Student: The target is anti-sigma F factor antagonist, from Bacillota.

Target sequence: MWLEKKGEALIVRLEGELDHHYASKIKDGIDGAIMVGDVRKIIFDFSRVVFMDSSGIGTIIGRYKLMQAVGGSVCAFGMSKRLNKIIAMSGILKIITIYKTEQEATGGCG

Starting nanobody, numbered sequentially along the chain: QVQLVESGGGLVQAEGSLRLSCLVSGDISFDGILGWYRQAPGKQREFVARISSRGKTYYADSVRGRFTISKDNSKKTLYLQMGSLQPEDTAVYYCRLLSDNSYWGQGTQVTVSS

Here is the predicted structure of the unmutated complex.
């Protein structure tokens, strides 16, 4: 996991399988960055993600709820075909937009 | 209902010390990230320090080495030990709990005289 702040957007670059252990690190990293800086957007980079379980899904949804509570937004980019089925069944698409590219996400998120 | 209540503020001489407490009460898990912020008159609220659920700490540059954040999970209490206080540390200090929502305390005044 790699965090990159670009203005008020926090880019969360993810890779591999978002399991229980990884989901905990994602939550801690995001929440720490929210406390330190003025984060108004969280943009997940799914381009290197191959799988996520219920812990990974729950972390994405939980960060959406948190950002809604503070007046911010959550979106993502870079979803593979394999990940698409998991995301569709999770309900994530009901609450966040997933763009094809980082440029589209940074321009459209909000 | 979740409440965060700060205490321990007051008036102190420059180079003095204070210990702030923040009691977290209500039906909430004390497993989120906790932090302190401050707001001086006419300024925006600024980050001071945070402590993760696992106890990892991080400080703003302006307070690093002078302030120590800690917590007691059994008492659901967050602490800020403030040492080597200077007049520019004068502010209202707020605690924050970040979990599935963001919770703020009402603040406690710290005034450092020269």
């Amino acid at each position: 996991m790699w965090l990159e702040k670009k203005g008020e957007a926090l880019i969360v670059r993810l890779e591999g399988e978002l399991d229980h252990h990884y989901a905990s690190k994602i939550k801690d990293g995001i929440d720490g960055a929210i406390m330190v800086g003025d984060v108004r957007k969280i943009i997940f980079d799914f381009s290197r993600v191959v799988f996520m379980d219920s812990s990974g899904i729950g972390t994405i949804i939980g960060r959406y709820k948190l950002m809604q509570a503070v007046g911010g937004s959550v979106c993502a980019f870079g979803m593979s075909k394999r990940l698409n089925k998991i995301i569709a069944m999770s309900g994530i698409l009901k609450i966040i937009t997933i763009y094809k590219t980082e440029q589209e996400a940074t321009g459209g998120c909000g | 209902q979740v409440q965060l209540v700060e205490s321990g503020g007051g008036l102190v001489q420059a180079e003095g010390s204070l210990r702030l407490s923040c009691l977290v009460s209500g039906d909430i898990s004390f497993d989120g990230i906790l932090g302190w912020y401050r707001q001086a008159p006419g300024k925006q609220r600024e980050f001071v320090a945070r402590i993760s659920s696992r106890g990892k700490t991080y400080y703003a540059d302006s307070v690093r080495g002078r302030f120590t954040i800690s917590k007691d999970n059994s008492k659901k209490t967050l602490y800020l030990q403030m040492g080597s206080l200077q007049p520019e540390d004068t502010a209202v200090y707020y605690c924050r709990l970040l979990s599935d929502n963001s919770y703020w305390g009402q603040g406690t005044q710290v005034t450092v005289s020269s």

Tutor: Every structure and outcome here is a model's prediction, and none comes from an experiment.

Student: Do L34->W, R54->N and Y58->L make the nanobody less effective? L34 grazes target M35, while in CDR2, R54 forms a salt bridge with target D28 and Y58 rests against V36.

Tutor: Yes, less effective, as predicted. N54 holds no steady contact, L58 only brushes V36, and W34 still just grazes M35. The bulkier tryptophan apparently adds nothing to offset those losses.

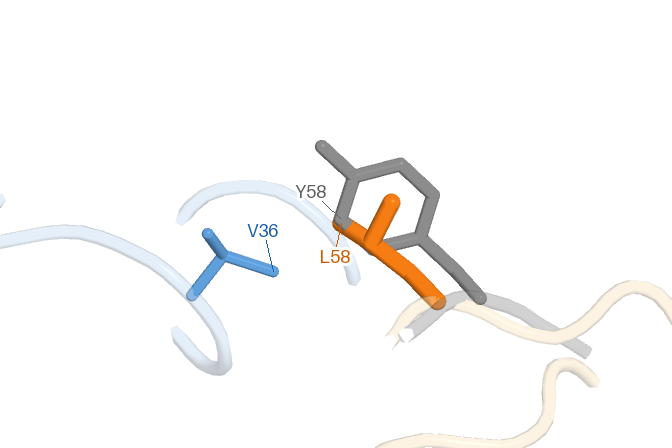
Y58->L beside target V36, with the old side chain gray, the new one orange and target residues blue. Throughout, dashed lines are the polar contacts of just the one model drawn; the description keeps to bonds found in a majority of the models.

Student: Any penalty from I33->F, Y58->R, R96->S and S102->T? CDR1's I33 lies against target D31 and M35, and Y58 against V36. In CDR3, R96 meets M35 and S102 skims L66 and V70.

Tutor: Yes, a large predicted penalty. No reliable binding arrangement emerges, so the contacts cannot say why.

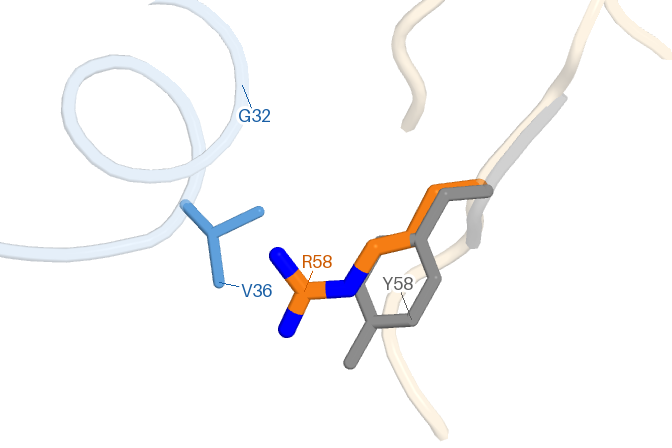
Y58->R laid onto the baseline's pose, near target G32 and V36.

Student: Is G35->A, R54->K and S99->G worth synthesizing for tighter binding? G35 grazes target M35, R54 pairs with D28, and S99 makes a backbone hydrogen bond to R63.

Tutor: No, it is predicted to bind far worse, with no dependable placement. Lysine keeps the charge, but these small changes might alter the nanobody's backbone preferences.

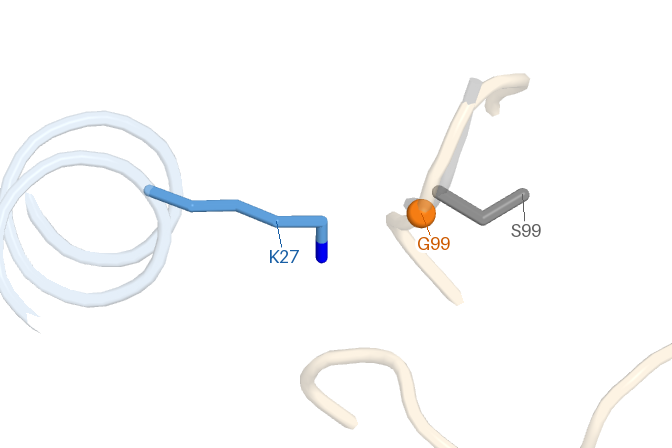
S99->G, shown with target K27.

Student: Do R54->S and N101->G weaken binding? R54 has its bridge to target D28, and CDR3's N101 brushes L66 and A69.

Tutor: Yes, the model expects weaker binding. S54 has no stable partner and G101 skims only L66. Contact is lost with nothing evident in return, though either replacement could be responsible.

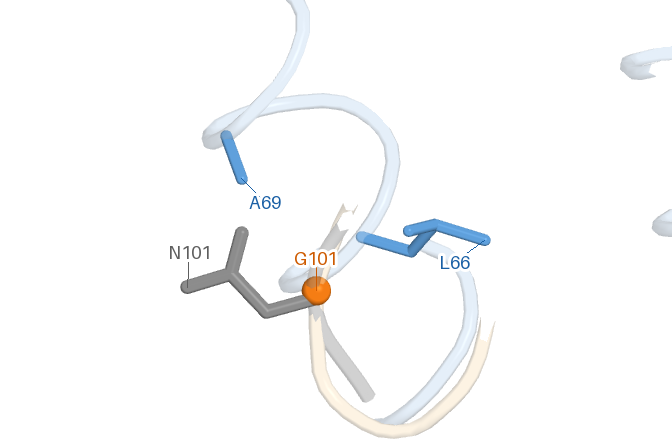
N101->G near target L66 and A69.

Student: Is there a cost to R96->D and S102->N? R96 leans on target M35, and S102 just reaches L66 and V70.

Tutor: Yes, a heavy predicted cost, and the complex is too uncertain to read. Aspartate is shorter than arginine and reverses its charge, which may suit the spot beside methionine poorly.

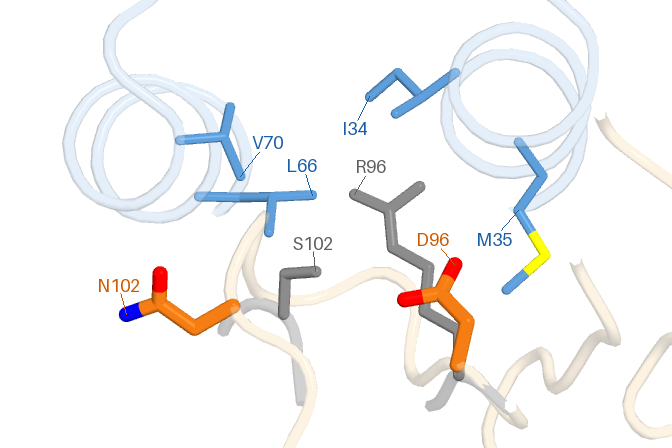
S102->N and R96->D laid onto the baseline's pose, near target I34, M35, L66 and V70.

Student: Would R54->S with S102->D be worth making? The old residues again bridge to target D28 and skim L66 and V70, respectively.

Tutor: Yes, likely worth it: predicted binding improves, and this becomes the baseline. S54 lacks a steady contact, but D102 settles against V70 and the nanobody shifts. Its own D31 forms salt bridges with target K27 and R63, and I33 reaches target I34, while Y58, R96 and L98 give up contacts. The new pose may make the D28 bridge dispensable.

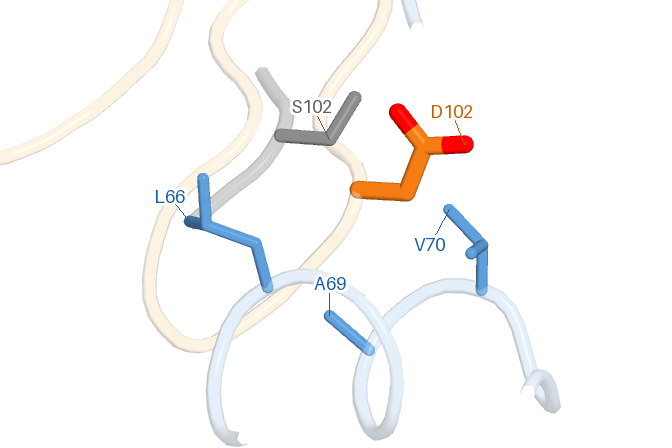
S102->D near target L66, A69 and V70.

Student: Do L98->F and N101->Y make the binder less effective? CDR3's L98 now sits against target L66 and V70, and N101 grazes A69.

Tutor: Yes, far less effective in the prediction, with no trustworthy pose. Two aromatic rings may be too bulky against this target helix.

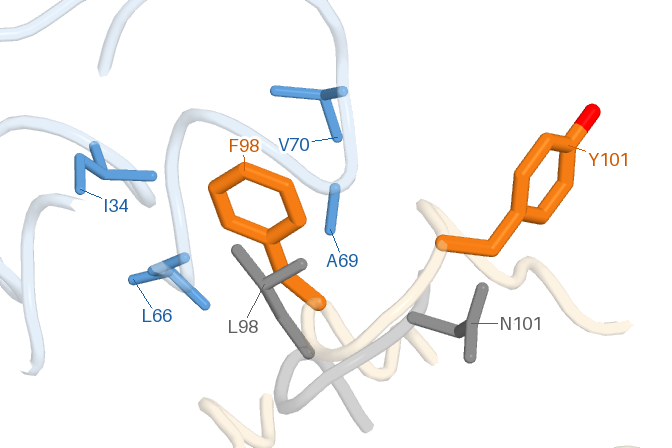
L98->F and N101->Y near target I34, L66, A69 and V70.

Student: Any penalty from K56->R, S99->Y, N101->G and D102->S? K56 grazes target D28, S99 brushes K65, L66 and A69, N101 skims A69, and D102 contacts V70.

Tutor: Yes, a large computed penalty. R56 gains a salt bridge with D28, but Y99 and G101 make only glancing contact and S102 lets go of V70. The pose shifts, costing the nanobody's D31 its bridge to R63 and R50 its hold on target D28 and D31. Those losses probably outweigh the new bridge.

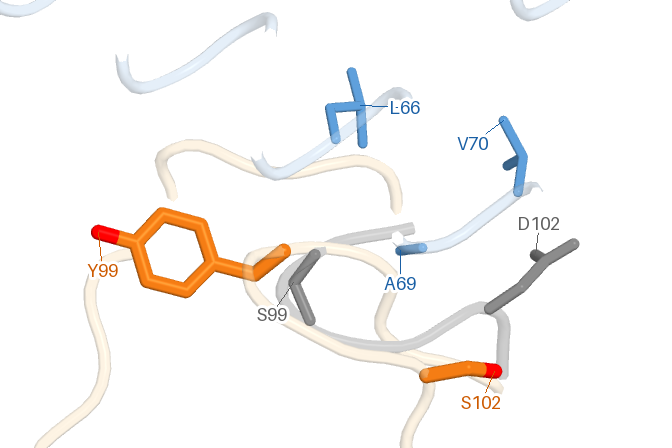
S99->Y and D102->S near target L66, A69 and V70.

Student: Should I synthesize I33->K, G35->A, L98->I and S99->K? I33 contacts target D31, I34, M35 and L66, and L98 meets L66 and V70. G35 grazes M35, and S99 skims K65, L66 and A69.

Tutor: No, predicted binding is far worse, and no convincing complex forms. One possible cause is lysine's charge at 33, among mostly hydrophobic neighbors.

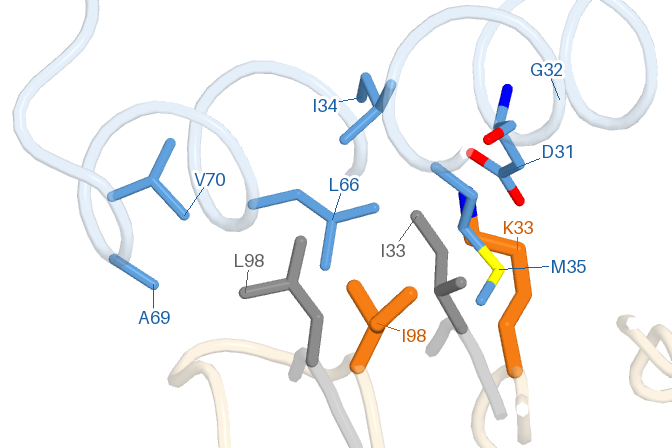
I33->K and L98->I laid onto the baseline's pose, near target D31, G32, I34, M35, L66, A69 and V70.

Student: Do S52->K and S99->M impair binding? CDR2's S52 just reaches target D28, and S99 lightly touches K65, L66 and A69.

Tutor: Yes, the prediction is far worse, with the placement unresolved. A lysine near D28 sounds attractive, but one or both longer side chains may fit poorly.

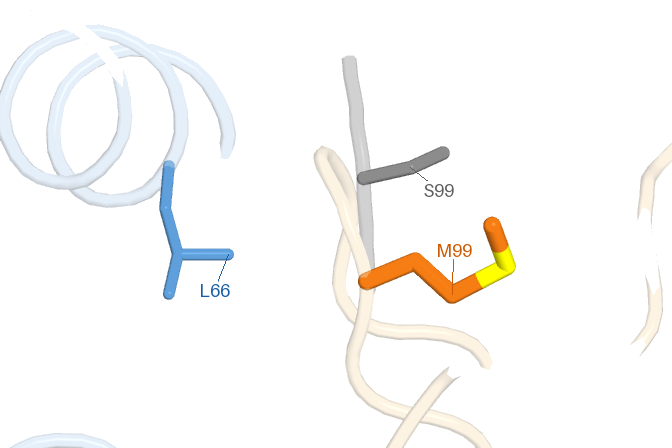
S99->M beside target L66.

Student: Is there a price for R50->S, S52->I, K56->R and Y58->D in CDR2? R50 hydrogen-bonds to target D28's backbone and lies against D31, G32 and M35. The other three only graze D28.

Tutor: None; it's a predicted bonus, and all four enter the baseline. S50 contacts M35, I52 covers target D28 and D31, D58 meets V36, and R56 brushes D28 and G29. Nanobody S53 and S54 gain hydrogen bonds to K27 and D28, although its D31 loses both salt bridges. Shrinking residue 50 may let the loop fit more closely, but no replacement earns the credit alone.

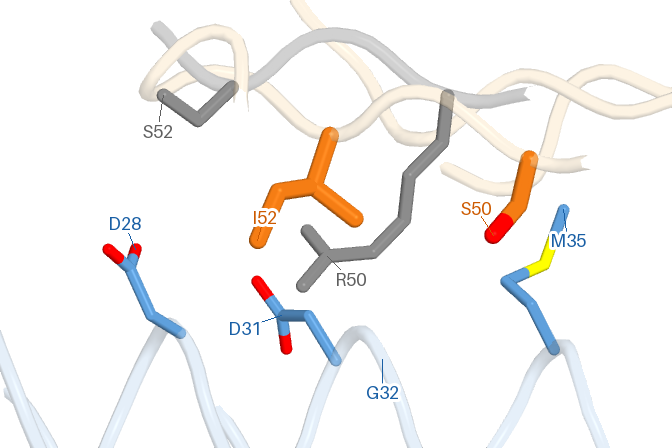
R50->S and S52->I near target D28, D31, G32 and M35.

Student: Is I33->L, L34->F and S99->T worth making? I33 touches target D31, M35 and L66, L34 grazes M35, and S99 skims L66 and A69.

Tutor: Yes, it is expected to bind better, and it becomes the baseline. All three keep the same partners. Elsewhere, R56 gains a hydrogen bond to D28's backbone, while S53 loses K27 and R96 loosens from M35. The contacts don't clearly explain the gain.

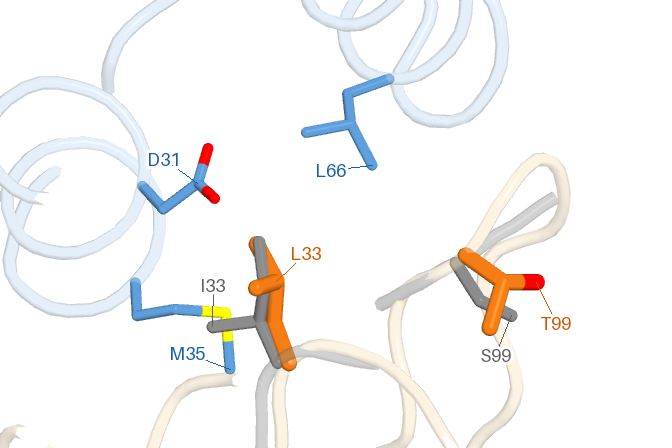
I33->L and S99->T near target D31, M35 and L66.

Student: Do L98->A and D102->R reduce binding? L98 now spans target M35 and V70, and D102 also rests on V70.

Tutor: Yes, sharply in the model, which finds no credible pose. Alanine removes hydrophobic surface and arginine reverses a charge, so either might unsettle CDR3.

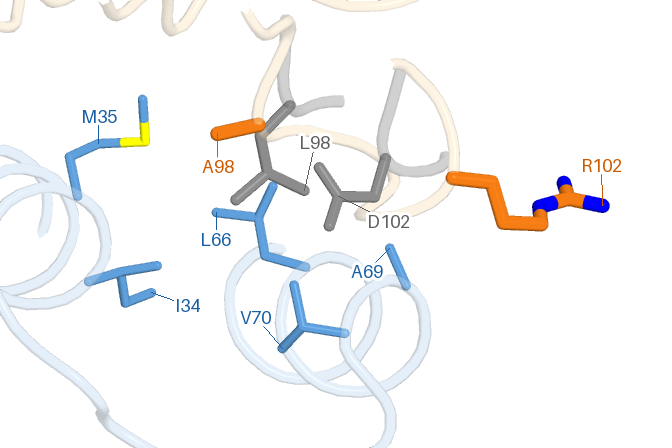
L98->A and D102->R laid onto the baseline's pose, near target I34, M35, L66, A69 and V70.

Student: Any penalty from I52->W, S54->L, R56->K and T99->L? I52 covers target D28 and D31, S54 and R56 hydrogen-bond to D28, and T99 brushes L66 and A69.

Tutor: Yes, a large predicted one. W52 meets G32 instead, and L54 and K56 hold nothing steadily. L99 gains a backbone hydrogen bond to R63, while contacts around M35 reshuffle. Losing the grip on D28 is a plausible cause, since leucine's side chain cannot replace serine's hydrogen bond.

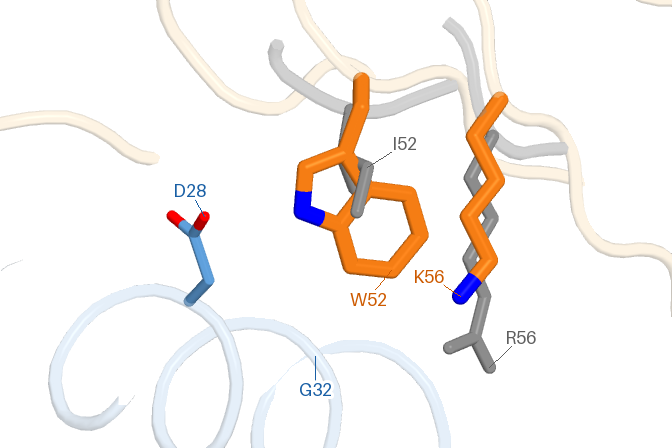
I52->W and R56->K near target D28 and G32, with the baseline laid onto the variant's pose.

Student: Does L33->I, L98->T and T99->N merit synthesis? L33 contacts target D31, M35 and L66, L98 meets M35 and V70, and T99 skims L66 and A69.

Tutor: No, it is predicted to bind worse. I33 trades M35 for target I34, T98 moves to L66, and N99 stays peripheral. Framework Y37 loses its hydrogen bond to M35's backbone, and F47 leaves M35 and V36. New salt bridges to K27 and D28 apparently cannot compensate.

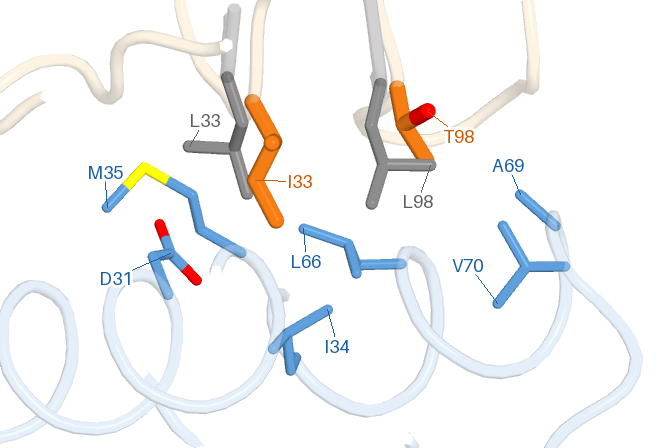
L33->I and L98->T near target D31, I34, M35, L66, A69 and V70.

Student: Do L33->K, G35->R, R56->S and R96->L make it less effective? L33 touches target D31, M35 and L66, and R56 bonds to D28's backbone. G35 grazes M35, and R96 skims I34, M35 and V70.

Tutor: Yes, predicted binding is far poorer, with no reliable arrangement. Two long, charged side chains beside M35 may crowd it.

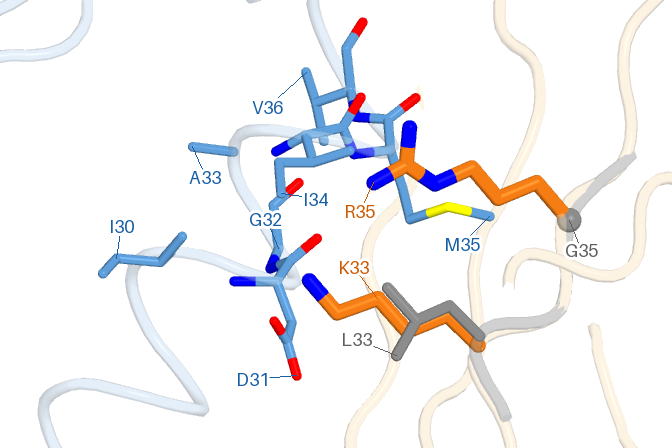
L33->K and G35->R laid onto the baseline's pose, near target I30, D31, G32, A33, I34, M35 and V36.

Student: Any cost to L33->I, S50->R and N101->G? L33 and S50 both contact target M35, L33 also meets D31 and L66, and N101 grazes A69.

Tutor: Yes, a large predicted cost. R50 hydrogen-bonds to M35's backbone, I33 contacts target D31 and I34, and G101 still grazes A69. The pose shifts, Y37 and F47 lose their hold on M35 and V36, and the nanobody's D31 bridges to K27 but nears the target's like-charged D31. The lost framework contacts and that repulsion probably contribute.

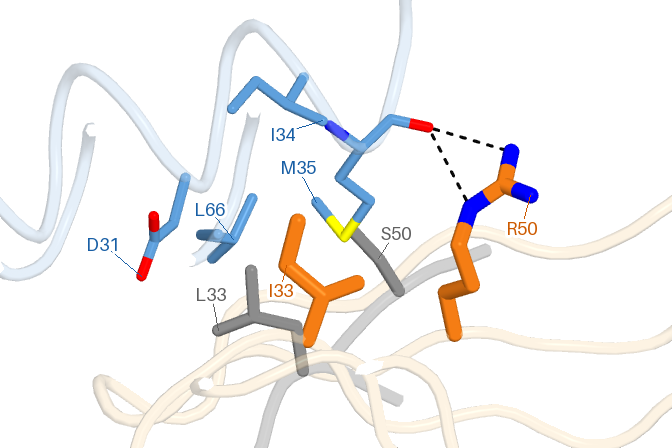
L33->I and S50->R near target D31, I34, M35 and L66.

Student: Which design comes out best overall?

Tutor: The baseline carrying I33->L, L34->F, R50->S, S52->I, R54->S, K56->R, Y58->D, S99->T and S102->D. It is predicted to bind far better than the start, with a confidently modelled interface.

Final sequence: QVQLVESGGGLVQAEGSLRLSCLVSGDISFDGLFGWYRQAPGKQREFVASIISSGRTDYADSVRGRFTISKDNSKKTLYLQMGSLQPEDTAVYYCRLLTDNDYWGQGTQVTVSS

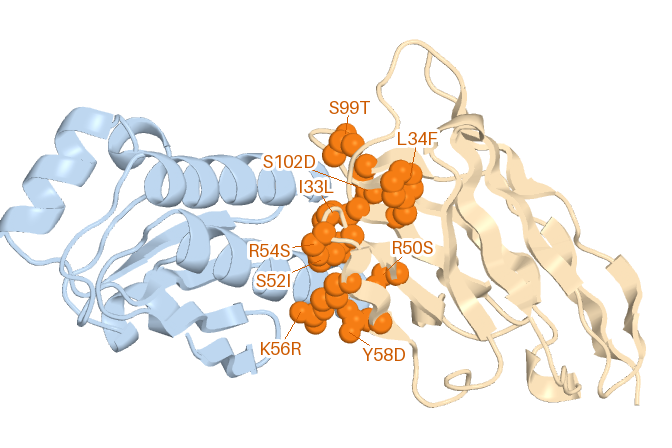
The final complex, with the target pale blue, the nanobody pale orange and the changed side chains as orange spheres.

Student: What does this target want from a binder?

Tutor: The predictions favor surrounding target M35 with nanobody L33, F47, L98 and a small S50, while Y37 hydrogen-bonds to its backbone. F47 and D58 cover neighboring V36. At target D28, they favor an aliphatic I52 alongside hydrogen-bond donors S54 and R56. On the other helix, L33 meets L66, L98 and D102 meet V70, and D100 rests against K65.

They disfavor variants with lysine at 33, long or bulky residues at 99, or replacements for G35, R96 or L98, though each came with other changes. Above all, the predictions caution against gaining a salt bridge at the expense of the fit around M35 and V36.